# An antibody Fv against a Bacillota NADH dehydrogenase

The surface this antibody covers runs from the end of a helix into a charged loop, and across to a leucine-bearing stretch at the end of the target chain. The target is an NADH dehydrogenase from Bacillota, possibly just one domain of it. All structures and binding outcomes here are computer predictions, with nothing measured.

Target sequence: MVITVCVGSSCHLKGSYDVINELKKFIKDYNLEDRVELKADFCMGNCLRAVSVKIDDGKCLSIKPNNVEKFFREYVLGNLQ

Starting Fv: VH: EVKLVESEGGLVQPGSSMKFSCTASGFTEKILKEAWVRQVPGKGLEWVANIRSKSGSTDYLDSLKSRFIISRDNAKNILYLQMSSLKSEDTATYYCARSEKKNAFEYWGQGTTLTVSS VL: DIVMTQSQKFMSTSVGDRVSVTCKASQNVYRFLAWYQQKPGQSPKALIYSASNRFSGVPDRFTGSGSGTDFTLTINNVQSEDLAYFCQQILYIPMTFGGGTKLEIK

Numbering is sequential along each chain, with no antibody scheme applied. At the start, the heavy chain meets target N31, E33, D34 and R35, mostly through hydrogen bonds and salt bridges. The light chain rests against target Y30, N31, L32, L77 and L80, and hydrogen bonds to the backbone of target Q81. Each round makes one or more swaps in the parent sequence, the best design so far, and is judged against it.

## The leucine patch and the charged loop

Round 1 makes light-chain Y30T/F32R in CDR-L1. In summary, the prediction is a large setback. In the parent sequence, light-chain Y30 lies against target L77, and light-chain F32 covers target L32, L77 and L80. The variant has no dependable pose. A small polar residue and a charged one probably cover leucines poorly, though their effects cannot be separated.

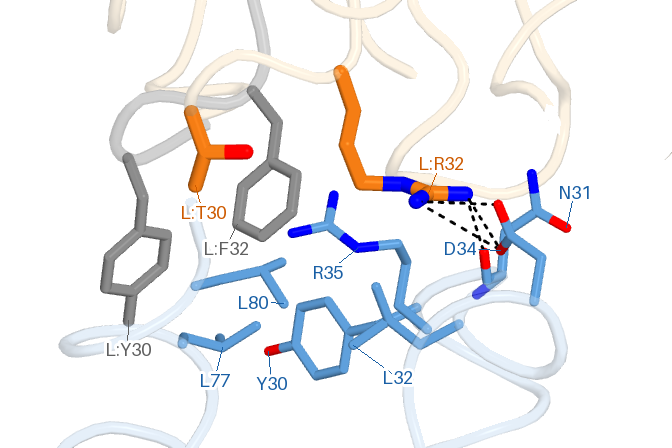
Light-chain Y30T/F32R near target L32, L77 and L80, with old side chains gray, new ones orange and target residues blue. Each close-up shows one of several predicted models, with close polar atoms joined by dashes; the description keeps to bonds found in a majority of the models.

Round 2 makes heavy-chain D59S in CDR-H2. Its predicted effect on binding is unfavorable. Neither side chain holds a steady contact with the target. Elsewhere, heavy-chain S57 gains a hydrogen bond to target E33, while light-chain F32 loses touch with target L77. Any link between the swap and these shifts is unclear.

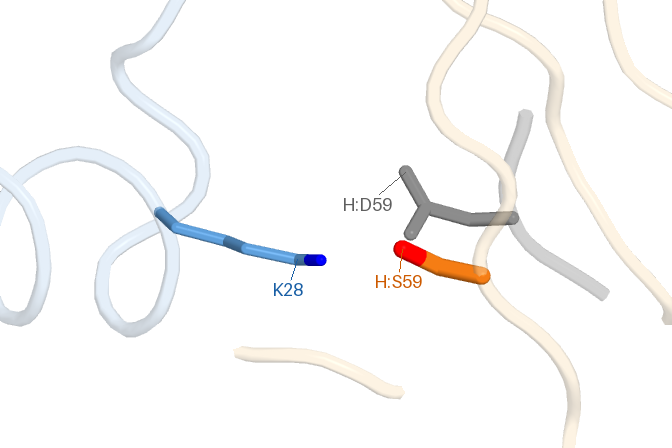
Heavy-chain D59S, shown with target K28.

Round 3 makes heavy-chain N103E in CDR-H3. Modelled binding seems weaker than for the parent sequence. The asparagine hydrogen bonds to target R35. Glutamate might look like a natural partner for arginine, but the variant cannot be placed reliably. Its extra length or its charge may suit this spot poorly.

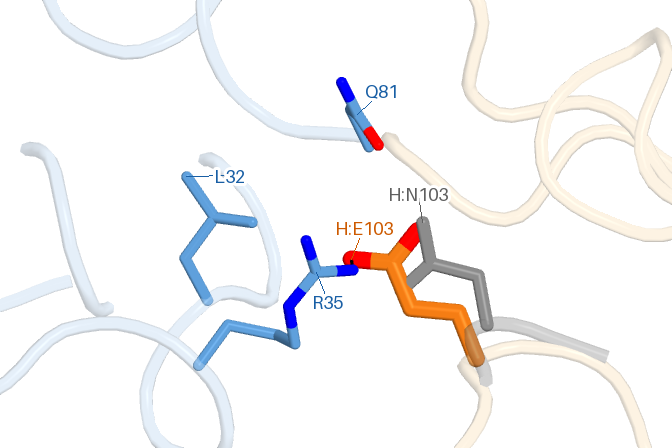
Heavy-chain N103E near target L32, R35 and Q81.

Round 4 makes light-chain Y30E. Binding is expected to stay about level with the parent sequence, which is retained. Like the tyrosine, glutamate lies against target L77, and it adds a salt bridge to target R73. Light-chain R31 also comes to rest on target Q81, but light-chain F32 loses target L32. The gains and the loss may roughly cancel.

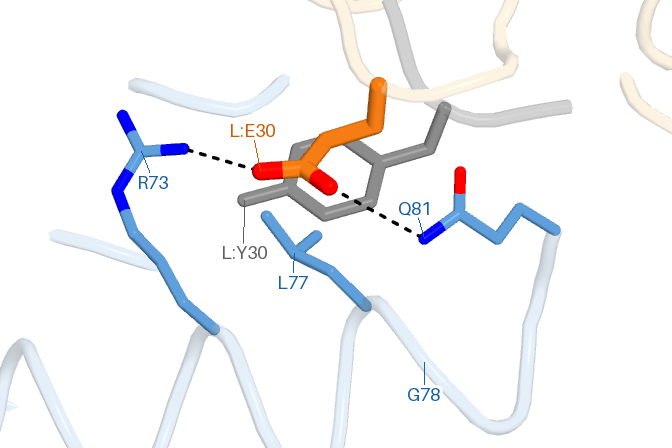
Light-chain Y30E beside target R73 and L77.

## CDR-L3 and the end of the helix

Round 5 makes light-chain L91V, which likely leaves the antibody a looser binder. The leucine sits against the ring of target Y30, and with valine no clear pose emerges. Valine is also hydrophobic, but it is shorter and branches nearer the backbone, so shape probably matters here.

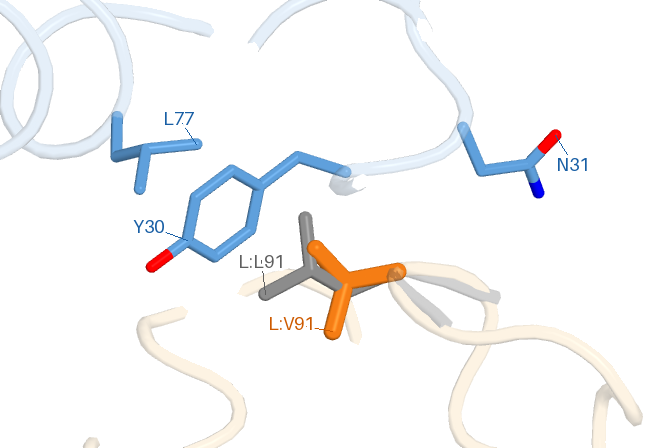
Light-chain L91V near target Y30, N31 and L77.

Round 6 combines heavy-chain S57T with light-chain I90F/L91Q. Predicted binding worsens sharply. In the parent sequence, heavy-chain S57 only grazes target E33, the backbone of light-chain I90 hydrogen bonds to target N31, and light-chain L91 meets target Y30. The variant's placement is uncertain. A polar glutamine against the ring, or crowding by phenylalanine, could contribute, but no swap is isolated.

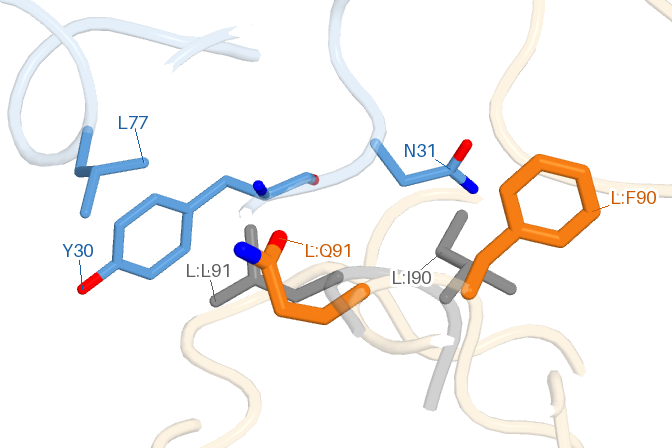
Light-chain I90F/L91Q near target Y30, N31 and L77.

Round 7 makes light-chain Y92S. The computed result is a setback. This tyrosine also leans on target Y30, and the serine variant gives no trustworthy pose. Serine keeps a hydroxyl but lacks the ring, which suggests that broad aromatic contact is what the position supplies.

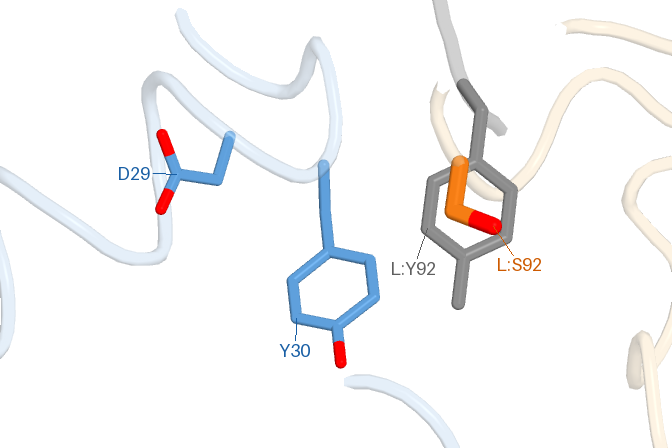
Light-chain Y92S near target D29 and Y30.

## Around target N31 and D34

Round 8 makes heavy-chain K33R in CDR-H1. The predicted effect is favorable, and the variant becomes the parent sequence. Lysine hydrogen bonds to target N31 and forms a salt bridge with target D34. Arginine keeps both and also bonds to the backbone of target N31, although heavy-chain R52 stops resting against target E33. The broad guanidinium group can donate hydrogen bonds in several directions while keeping the positive charge, which plausibly explains the gain.

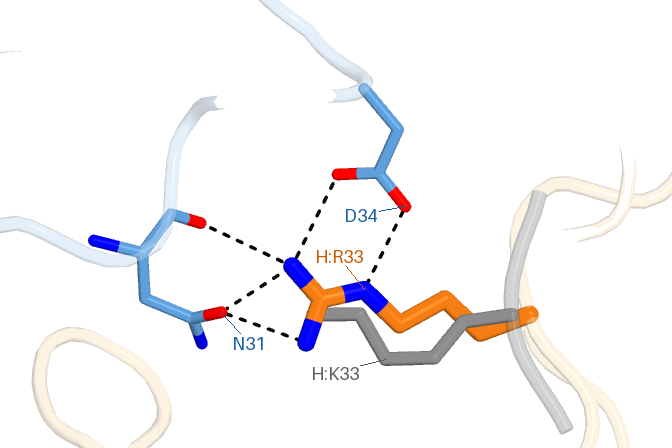
Heavy-chain K33R beside target N31 and D34.

Round 9 pairs heavy-chain L32P with light-chain I93V. Modelled binding appears far weaker than for the parent sequence. Heavy-chain L32 only brushes target D34 and R35, while light-chain I93 lies against target N31. The variant settles into no reliable arrangement. Proline could distort CDR-H1, and valine offers less surface, so either may be responsible.

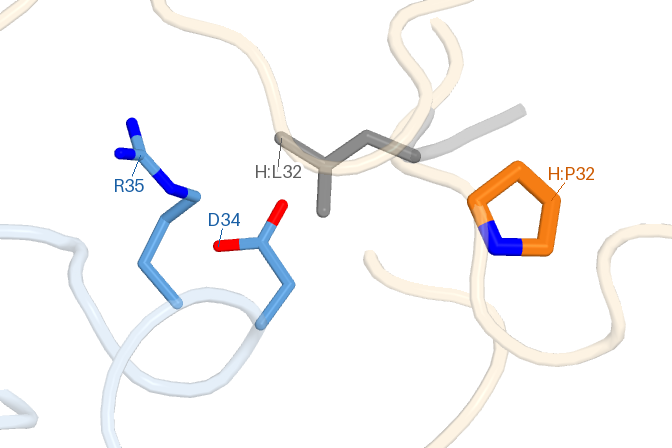
Heavy-chain L32P near target D34 and R35.

Round 10 pairs heavy-chain L32P with light-chain F32S. Binding is expected to fall steeply relative to the parent sequence. The proline rests on target D34, the serine hydrogen bonds to target R35, and heavy-chain N103 gains a bond to the backbone of target N31. However, the phenylalanine's contacts with target L32, L77 and L80 are gone. New polar bonds apparently fail to replace that hydrophobic cover, though the proline may share the blame.

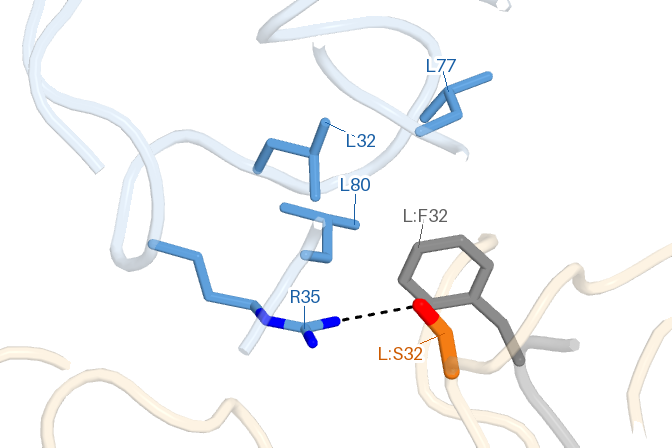
Light-chain F32S with target L32, R35, L77 and L80.

Round 11 pairs heavy-chain L32K with light-chain I90T, likely making a much looser binder. The lysine only skims target D34, and the threonine keeps the backbone hydrogen bond to target N31. So little changes at the interface that the contacts do not explain the drop.

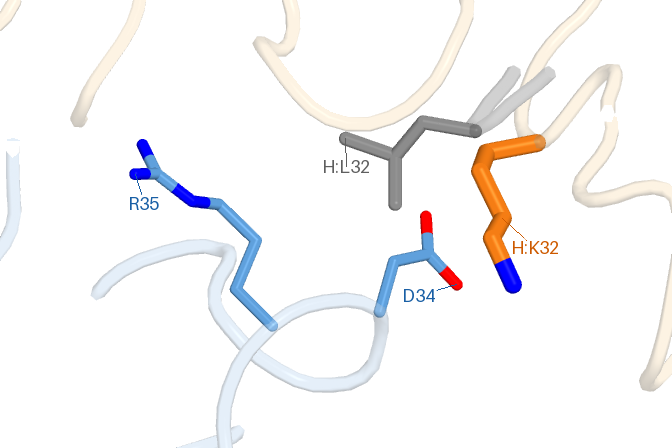
Heavy-chain L32K near target D34 and R35.

## The light chain at target Y30 and L77

Round 12 makes light-chain L91M/I93T. Computed binding worsens greatly. The original side chains lie against target Y30 and N31 respectively, and the variant cannot be positioned with confidence. Flexible methionine and smaller, polar threonine may each fit less snugly than the branched hydrocarbon they replace.

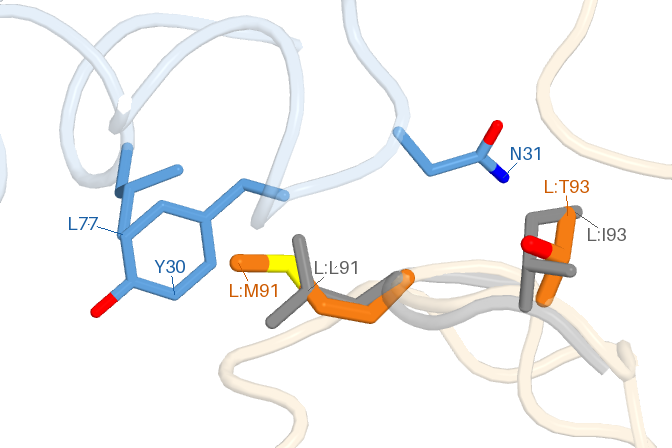
Light-chain L91M/I93T, laid onto the earlier design's pose, near target Y30, N31 and L77.

Round 13 makes light-chain Y30W/Y92F. The prediction is an improvement, and both swaps join heavy-chain K33R in the parent sequence. Tryptophan keeps the contact with target L77 and extends onto target R73. Phenylalanine still meets target Y30, so the hydroxyl at light-chain position 92 seems dispensable. Light-chain N53 also gains a hydrogen bond to target Q81. The larger indole ring is a plausible source of the gain, but neither swap is tested alone.

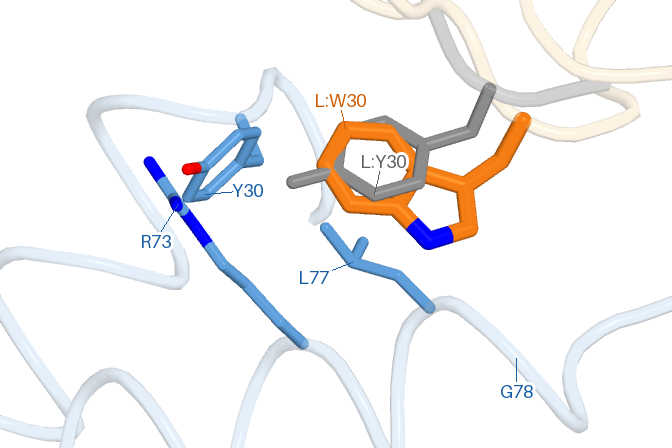
Light-chain Y30W with target Y30, R73, L77 and G78.

## Target D34, R35 and the CDR3 loops

Round 14 combines heavy-chain L32K/E100G with light-chain I90L. The modelled effect is favorable, and all three swaps enter the parent sequence. Where heavy-chain L32 hardly reached target D34, lysine now hydrogen bonds to its backbone. Heavy-chain E100 had no steady contact, but the glycine backbone bonds to target R35, as do heavy-chain S99 and the backbone of heavy-chain K101. Light-chain L90 preserves the backbone bond to target N31.

Glycine may let CDR-H3 bend around the arginine, although the credit belongs to the set. The same lysine appears in round 11 with the opposite outcome, so it does not guarantee a gain.

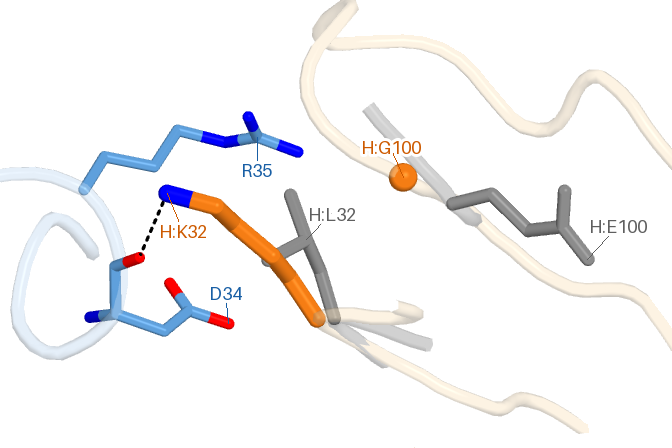
Heavy-chain L32K/E100G beside target D34 and R35.

Round 15 pairs heavy-chain K102N with light-chain L91F. Predicted binding is far weaker than for the parent sequence. The lysine had scant contact with target R35, whereas asparagine lies against it and hydrogen bonds to it. Phenylalanine keeps target Y30 and adds target L77. Yet heavy-chain S99, G100 and K101 all lose their bonds to target R35. Each new side chain gains contacts, but losing that network probably costs more.

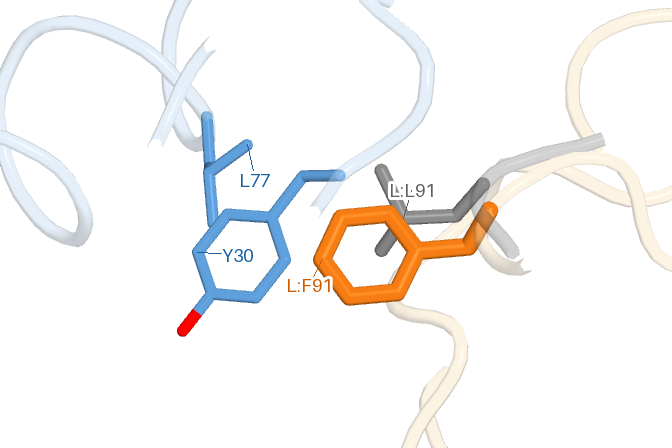
Light-chain L91F with target Y30 and L77.

Round 16 makes heavy-chain K32R. Binding is expected to remain about level, and lysine stays in the parent sequence. The bond to the backbone of target D34 disappears, and the new arginine sits near the like charge of target R35. Light-chain S50 also loses its bond to the backbone of target Q81. These changes look costly, so the contacts leave the neutral result unexplained.

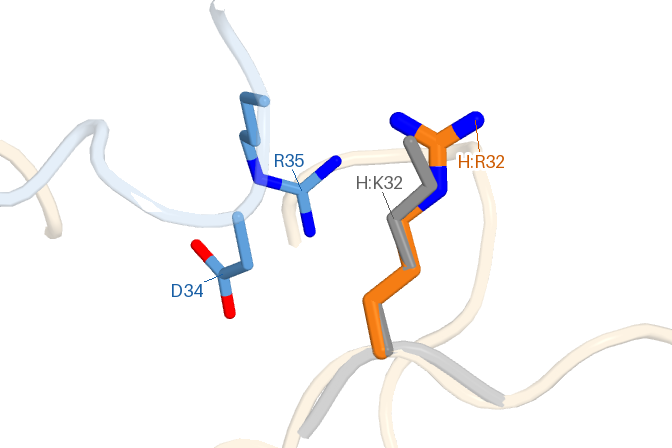
Heavy-chain K32R near target D34 and R35.

Round 17 makes light-chain L90S/L91F, which likely gives a far looser binder. Serine keeps the backbone bond to target N31, and phenylalanine again reaches target L77 as well as target Y30. Across the interface, heavy-chain K32 loses its bond to the backbone of target D34. Heavy-chain R52 comes to lie against target E33, giving up its bond to target N31 and its packing on target D34. As in round 15, a ring at light-chain position 91 accompanies heavy-chain losses, hinting that it shifts the fit, though it is never tested alone.

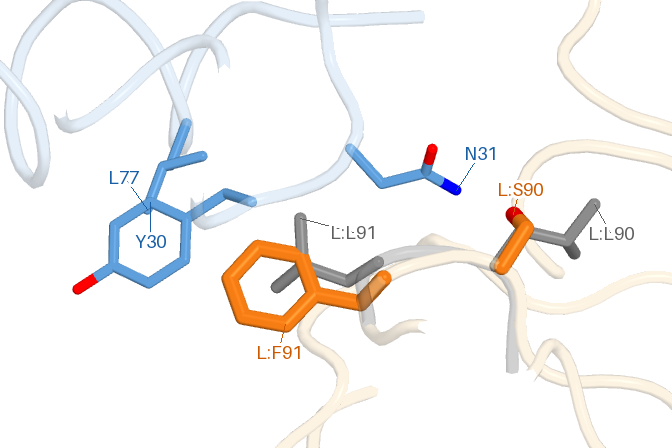
Light-chain L90S/L91F near target Y30, N31 and L77.

Round 18 combines heavy-chain D59Y/S99D with light-chain F92L. The computed outcome is a large setback. In the parent sequence, heavy-chain D59 just grazes target N31, heavy-chain S99 bonds to target R35, and light-chain F92 rests on target Y30. No convincing pose is found for the variant. Losing the ring and disturbing CDR-H3 are both plausible causes, and the bulky tyrosine could also contribute.

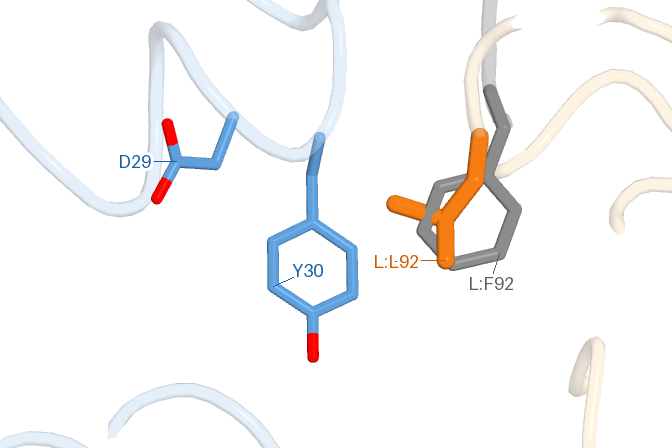
Light-chain F92L near target D29 and Y30.

## The whole interface

The best design is the one from round 14, carrying heavy-chain L32K/K33R/E100G and light-chain Y30W/I90L/Y92F. It is predicted to bind far better than the starting Fv, and its interface is modelled with confidence.

Final Fv: VH: EVKLVESEGGLVQPGSSMKFSCTASGFTEKIKREAWVRQVPGKGLEWVANIRSKSGSTDYLDSLKSRFIISRDNAKNILYLQMSSLKSEDTATYYCARSGKKNAFEYWGQGTTLTVSS VL: DIVMTQSQKFMSTSVGDRVSVTCKASQNVWRFLAWYQQKPGQSPKALIYSASNRFSGVPDRFTGSGSGTDFTLTINNVQSEDLAYFCQQLLFIPMTFGGGTKLEIK

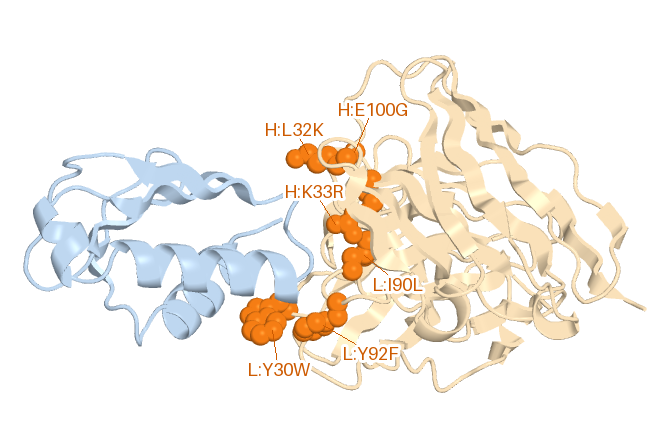
The whole final complex, with the target pale blue, the binder pale orange and side chains that differ from the start as orange spheres.

On the light chain, the predictions favor large nonpolar side chains. Light-chain F32 covers target L32, L77 and L80, while light-chain W30 spans target R73 and L77. Target Y30 is best served by leucine at light-chain position 91 and an aromatic ring at light-chain position 92, with light-chain I93 against target N31. Light-chain position 90 bonds through its backbone, yet only isoleucine and leucine appear there in the better-predicted designs.

On the heavy chain, the predictions favor positive hydrogen-bond donors facing target N31, E33 and D34. Heavy-chain R33 is the one gain traced to a single swap, and heavy-chain R52 works beside it. Heavy-chain position 32 accepts lysine or arginine. Target R35 is held by neutral groups: heavy-chain S99 and N103, and the backbones of heavy-chain G100 and K101.

The predictions argue against replacing the rings at light-chain positions 32 and 92 with small polar residues, changing light-chain L91, or making heavy-chain D59S or N103E. Proline at heavy-chain position 32 is suspect, though seen only in combinations. An added contact is a poor guide when the established ones around it are lost.